Covering a patch that is part oily and part charged takes two kinds of chemistry. A binder has to shield exposed hydrocarbon from water while giving nearby polar groups partners to replace the water they lose. The site considered here, on a bacterial DUF2442 domain-containing protein, posed that problem to a nanobody.

The target sequence: MNIIKRVKPLPNFQIELTYSDGEAILVDFKPVIAQGGVFSRLSDPDLFNQVKAGGDGRYIEWPNGVDFCADALRRQAEQKV

The starting nanobody: QVQLQESGGGLVQAGGSLRLSCAASGSISSISAMGWYRQAPGKLRELVAAITGRGITDYADSVKGRFTISRDNAKNTVYLQMNSLKAEDTAVYYCNAHDYDLPLGPGYWGQGTQVTVSS

Numbering runs sequentially along each chain, with no antibody scheme. Every structure and binding effect described here came from computation, and none was measured.

At the start, the nanobody's CDR3 loop lay across target F68, A72, L73 and Q76. Its CDR2 paired R54 with target D67 and D58 with target R41, while framework Y37 hydrogen-bonded to the target backbone. This design served as the first lead, and each mutant was built on the current lead and compared with it.

The L102I mutation in CDR3 was predicted to be neutral, and the lead stayed as it was. Leucine had only grazed target Q76, and isoleucine did the same, so the change in branching probably had little to act on. A salt bridge between binder D101 and target R75 disappeared without an evident net cost.

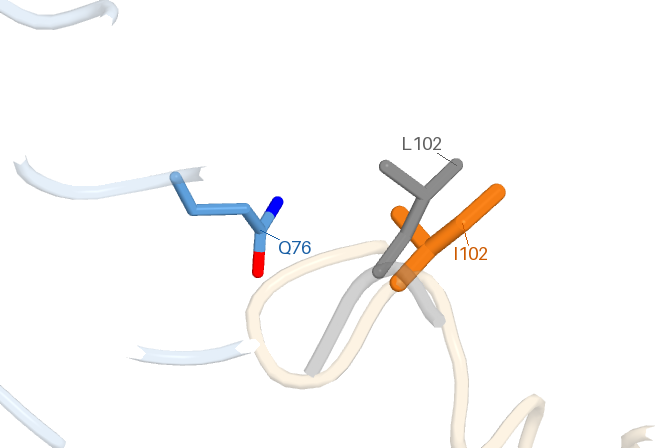
L102I beside target Q76, with the old side chain in gray, the new one in orange and the target in blue. Each close-up shows one of several predicted models, with close polar atoms joined by dashes; the text follows the consensus of the predictions, so the two can differ.

Combining I56V, H98F, D101G and L104I gave a poorer predicted binder, which could not be placed reliably on the target. In the lead, I56 had rested on target G65, H98 on F39, and L104 on V27 and Q76, while D101 paired with R75. Several parts of the interface were altered together, so no single mutation could be blamed.

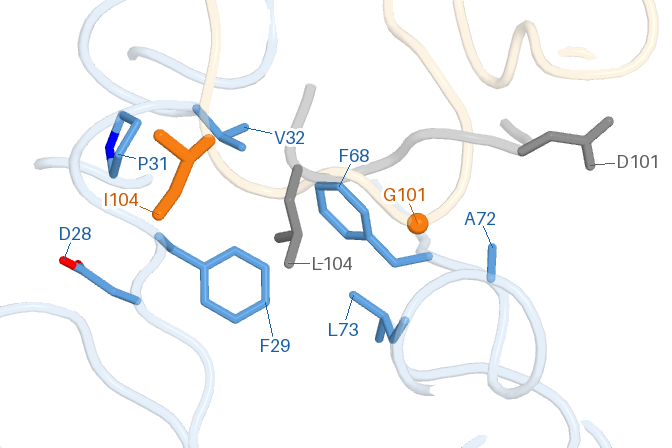
L104I and D101G, overlaid on the earlier design's pose, near target F29, P31, V32, F68 and L73.

The set I56V, Y100D, D101G and P106T was also expected to hurt, and its binding geometry was uncertain. P106 had barely reached target Q35, but Y100 had lain against target D67, F68 and C69. Replacing that ring with a carboxylate beside the acidic D67 was one plausible cause, although I56V and D101G were shared with the previous mutant.

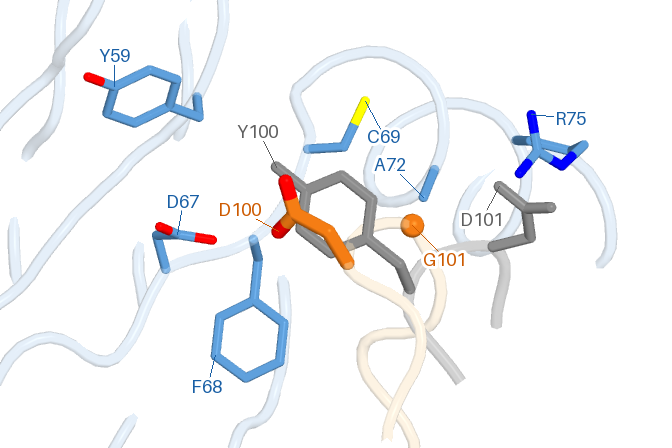
Y100D and D101G with target Y59, D67, F68, C69 and R75.

Y59W with G107N produced a predicted gain and became the current lead. Where glycine had only brushed target Q35, N107 packed against it, hydrogen-bonded to it through the main chain, and also bonded to the backbone of target G36. W59 hardly touched target R41, losing the tyrosine's backbone hydrogen bond. Elsewhere, binder A33 and N96 engaged target V38, W109 met target G37, and the D101 salt bridge lapsed. The contacts pointed toward the asparagine, but neither mutation was tested alone.

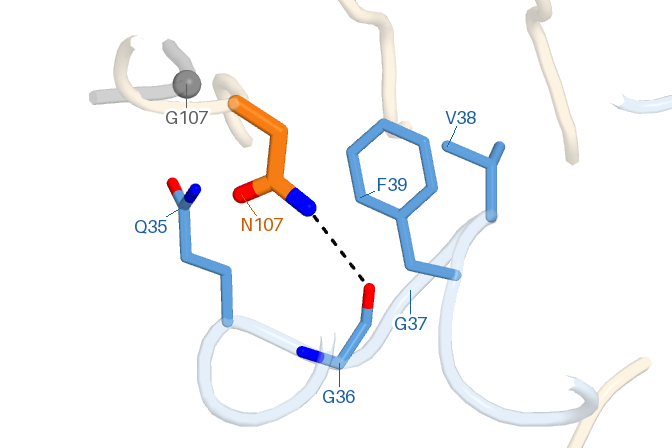
G107N alongside target Q35, G36, G37, V38 and F39.

On its own, R54G was predicted to impair binding. In the current lead, this CDR2 arginine lay against target Y59 and formed salt bridges with both E61 and D67. Glycine offered neither reach nor charge, and no dependable pose emerged. A long, positive side chain appeared well suited to this acidic stretch of the target's strands.

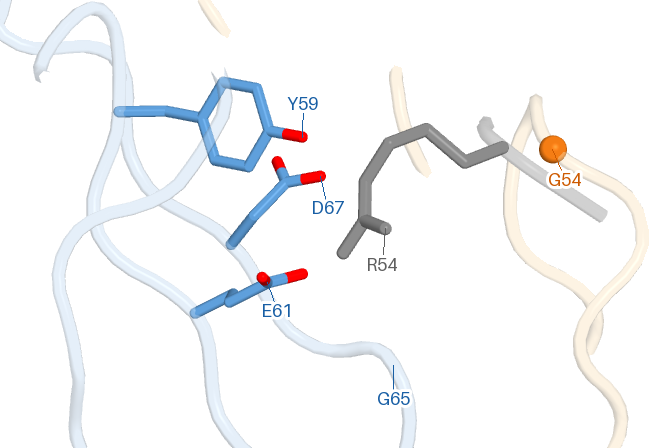
R54G with target Y59, E61, G65 and D67.

A mutant carrying A33L, D101S, P103F and N107D was a better predicted binder, and all four mutations were carried forward. Proline at 103 had touched target F68, A72, L73 and Q76. Phenylalanine gave up A72 but extended to V27, F29 and V32, as might be expected of a large ring settling into a hydrophobic pocket. In CDR1, L33 kept alanine's contact with target V38 and added G65 and V66.

S101 preserved the backbone hydrogen bond to target R75, while D107 traded the asparagine's contacts for packing on F39. Binder S32 and H98 gained hydrogen bonds to target D67, though N96 lost its bond to V38 and L104 let go of V27 and its bond to Q76. The credit belonged to the group as a whole.

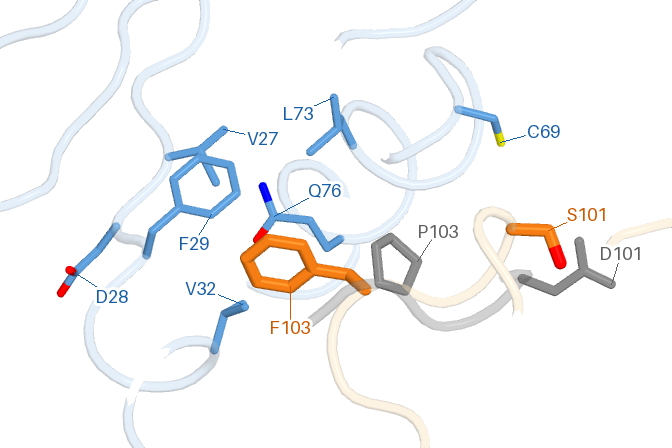
P103F and D101S among target V27, F29, V32, C69, L73 and Q76.

Pairing S32E with F103L brought a large predicted loss. Serine had hydrogen-bonded to target D67, whereas glutamate put a negative charge next to that carboxylate, and the bond from binder H98 to the D67 backbone vanished too. Leucine at 103 stayed in the pocket but no longer reached target V27 or L73. Charge repulsion and looser packing may both have contributed.

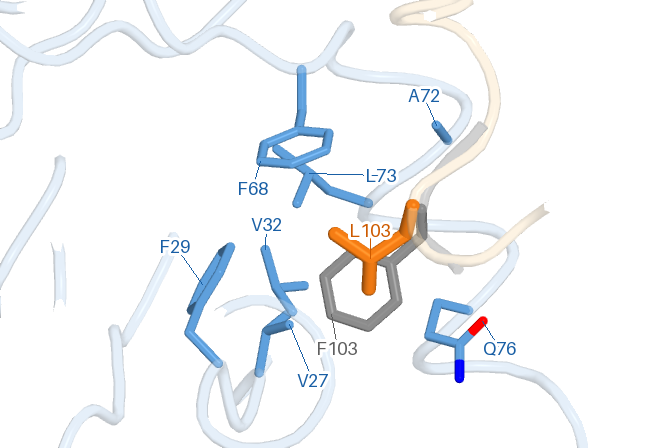
F103L surrounded by target V27, F29, V32, F68, L73 and Q76.

Together, S32G, F103L, L104E and D107R were predicted to be strongly deleterious, leaving no trustworthy model of the complex. The mutations removed the hydroxyl that had bonded to target D67, shrank the pocket residue and reversed the charge beside target F39. They also put an acid where L104 had lain against target P31, V32 and Q35. Any of these could have mattered.

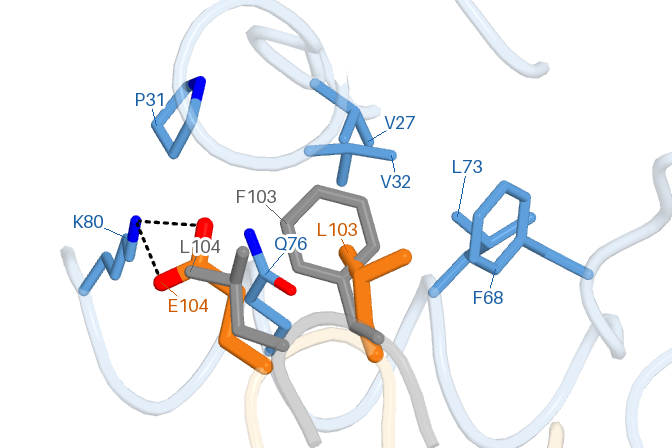
F103L and L104E with target V27, P31, V32, F68, Q76 and K80.

Y100K plus F103L was expected to hurt binding. The tyrosine had spread across target Y59, D67, F68 and C69. Lysine kept the main-chain hydrogen bond with C69 but packed only against D67, and leucine again fell short of target V27 and L73. Bringing a positive charge near D67 apparently did not make up for the loss of two aromatic rings.

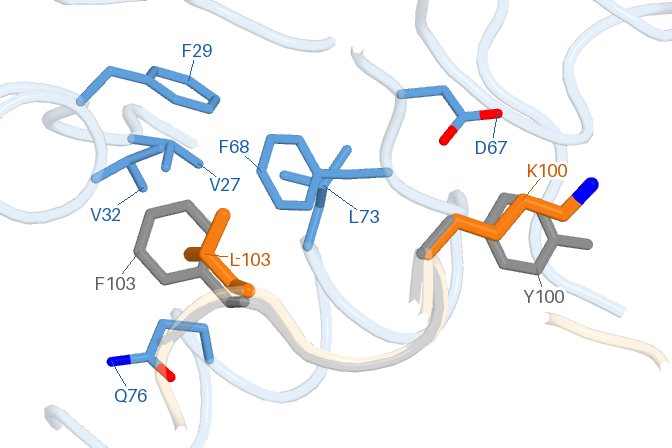
F103L and Y100K near target V27, F29, D67, F68 and L73.

The single mutation D107E was predicted to be beneficial, making this mutant the current lead. Both acids packed against target F39, so the local contacts did not explain the difference. The extra methylene may have let the nanobody sit a little differently, since binder L47 and D58 now touched target V38, and I56 reached target N64.

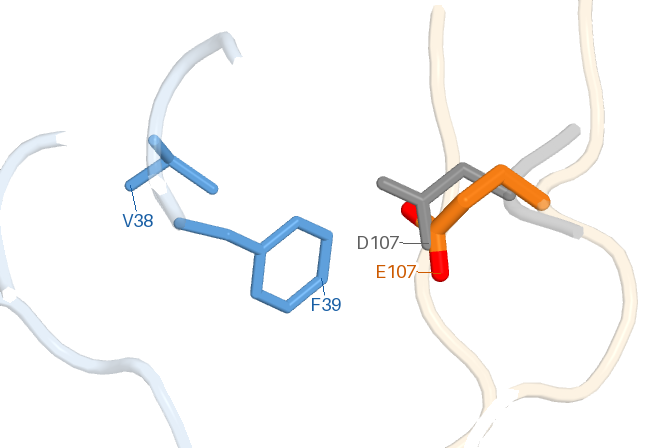
D107E next to target V38 and F39.

Trimming two CDR3 leucines with L102V and L104A was predicted to improve binding, and both mutations were kept. Position 102 only skimmed target F68 and A72, before and after. Alanine at 104 retained target P31 but gave up V32 and Q35, while the backbone of neighboring G105 gained a hydrogen bond to Q35. Smaller side chains may have allowed the loop's main chain to approach more closely.

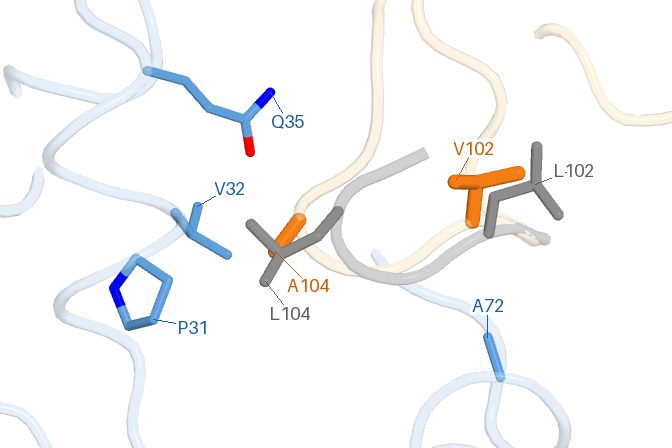
L104A and L102V with target P31, V32, Q35 and A72.

T52N, D58F, S101F and F103M made a far poorer predicted binder, with no convincing placement on the target. D58 had formed a salt bridge with target R41 and a hydrogen bond with N64, neither of which a phenyl ring can supply. The mutant also changed T52, which had rested on target G65, added bulk near R75 and exchanged the pocket's ring for a flexible chain. Their separate costs remained unknown.

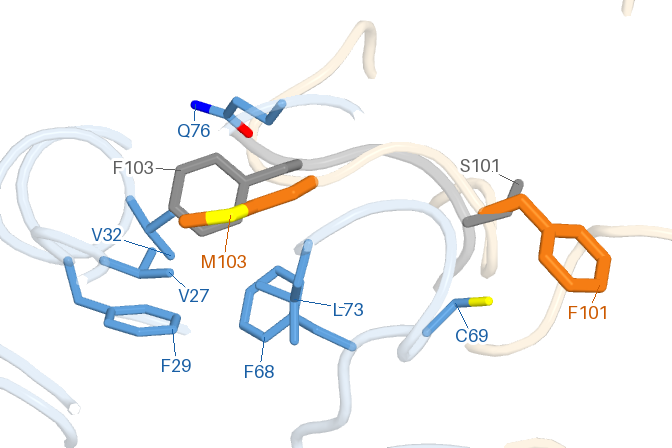
F103M and S101F among target V27, F29, V32, F68, C69 and L73.

A predicted loss followed from Y100N with F103I. Asparagine hydrogen-bonded to target D67 and kept the backbone link to C69, but lost the tyrosine's packing against target Y59 and C69. Isoleucine touched target F68, A72, L73 and Q76, just as the original proline had, leaving V27, F29 and V32 out of its reach. The new polar contact seemed too little to offset the reduced packing.

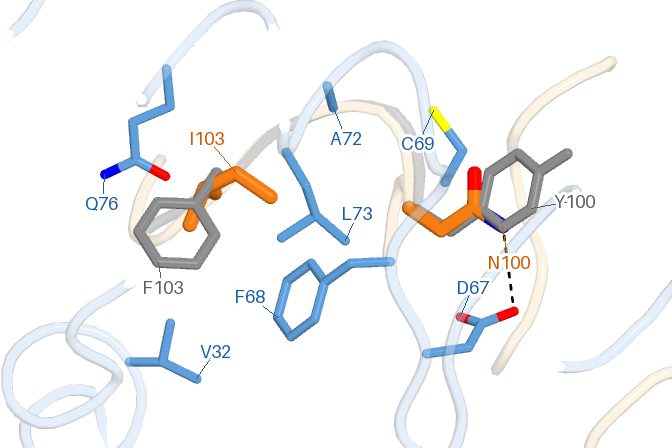
F103I and Y100N with target V32, D67, F68, C69, A72 and L73.

F103N and A104Q in combination were expected to hurt severely, and the bound arrangement could not be settled. Asparagine is short and polar, probably a poor substitute for a ring surrounded by target V27, F29, V32, F68 and L73. Glutamine also restored bulk where alanine had sat against target P31, which may have added to the damage.

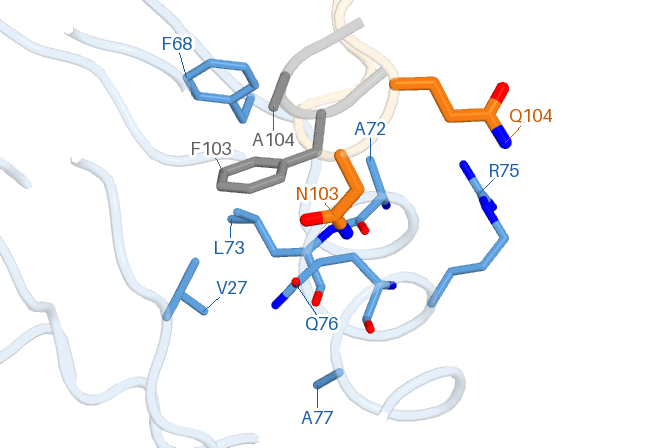
F103N and A104Q, superimposed on the earlier design's pose, with target V27, F68, A72, L73 and Q76.

The double mutant D58G and S101G was predicted to impair binding greatly, and it too lacked a reliable pose. Removing the aspartate took away the side chain that had engaged target V38, R41 and N64. S101 had bonded to target R75 through its backbone, which glycine could do in principle, though the added flexibility might have unsettled CDR3.

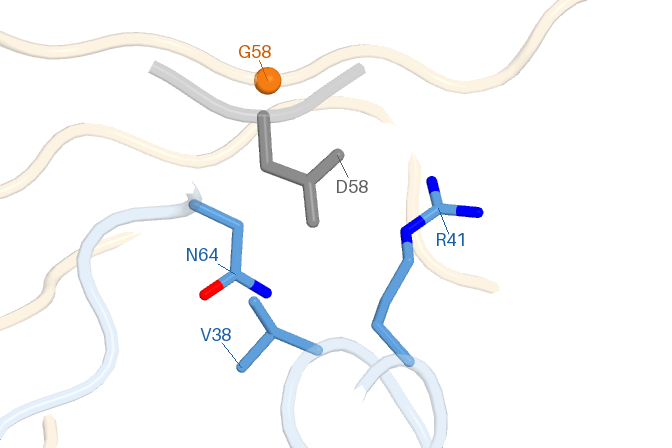
D58G, placed on the earlier design's pose, beside target V38, R41 and N64.

With S101T, predicted binding was essentially unchanged, so the lead kept its serine. Threonine maintained the backbone hydrogen bond to target R75 and added packing against C69. That extra contact brought no clear benefit, consistent with a position that worked mainly through its main chain.

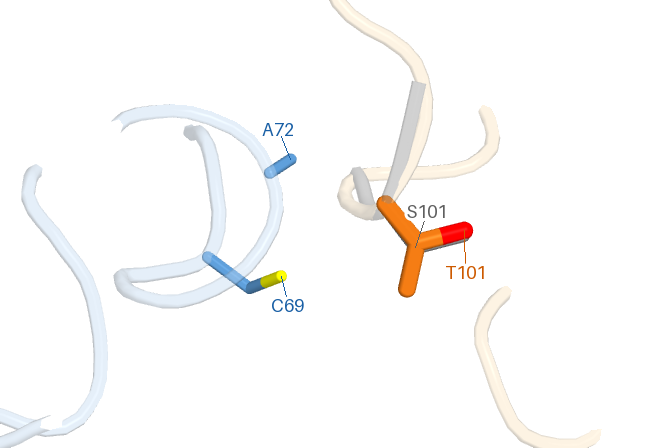
S101T near target C69 and A72.

The best design overall was the lead established by L102V and L104A. It differed from the start by A33L, Y59W, D101S, L102V, P103F, L104A and G107E, and it was a far better predicted binder, with a confidently modelled interface.

Its sequence: QVQLQESGGGLVQAGGSLRLSCAASGSISSISLMGWYRQAPGKLRELVAAITGRGITDWADSVKGRFTISRDNAKNTVYLQMNSLKAEDTAVYYCNAHDYSVFAGPEYWGQGTQVTVSS

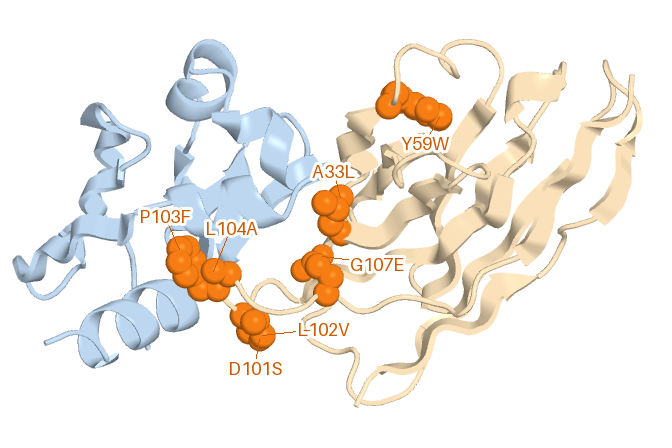
The whole final complex, with the target in pale blue, the binder in pale orange and the side chains that differ from the start as orange spheres.

For this target, the predictions favored two aromatic anchors in CDR3: F103 in the pocket lined by target V27, F29, V32, F68 and L73, and Y100 along target D67 to C69. Every mutant that replaced either fared worse, although each carried other mutations too. In CDR2 they favored complementary charges, with R54 facing target E61 and D67, and D58 facing target R41. Of those two, only the arginine was tested alone.

Around that core, the preferred design placed a small hydrogen-bond donor at binder position 32, a leucine at 33 against target V38 and V66, and compact side chains at 102 and 104. Glutamate was favored over aspartate at 107, and serine or threonine served about equally at 101. The changes to avoid, judging mostly from combined mutants, were an acid next to target D67, a smaller or polar residue in the pocket, and glycine at binder positions 54, 58 or 101.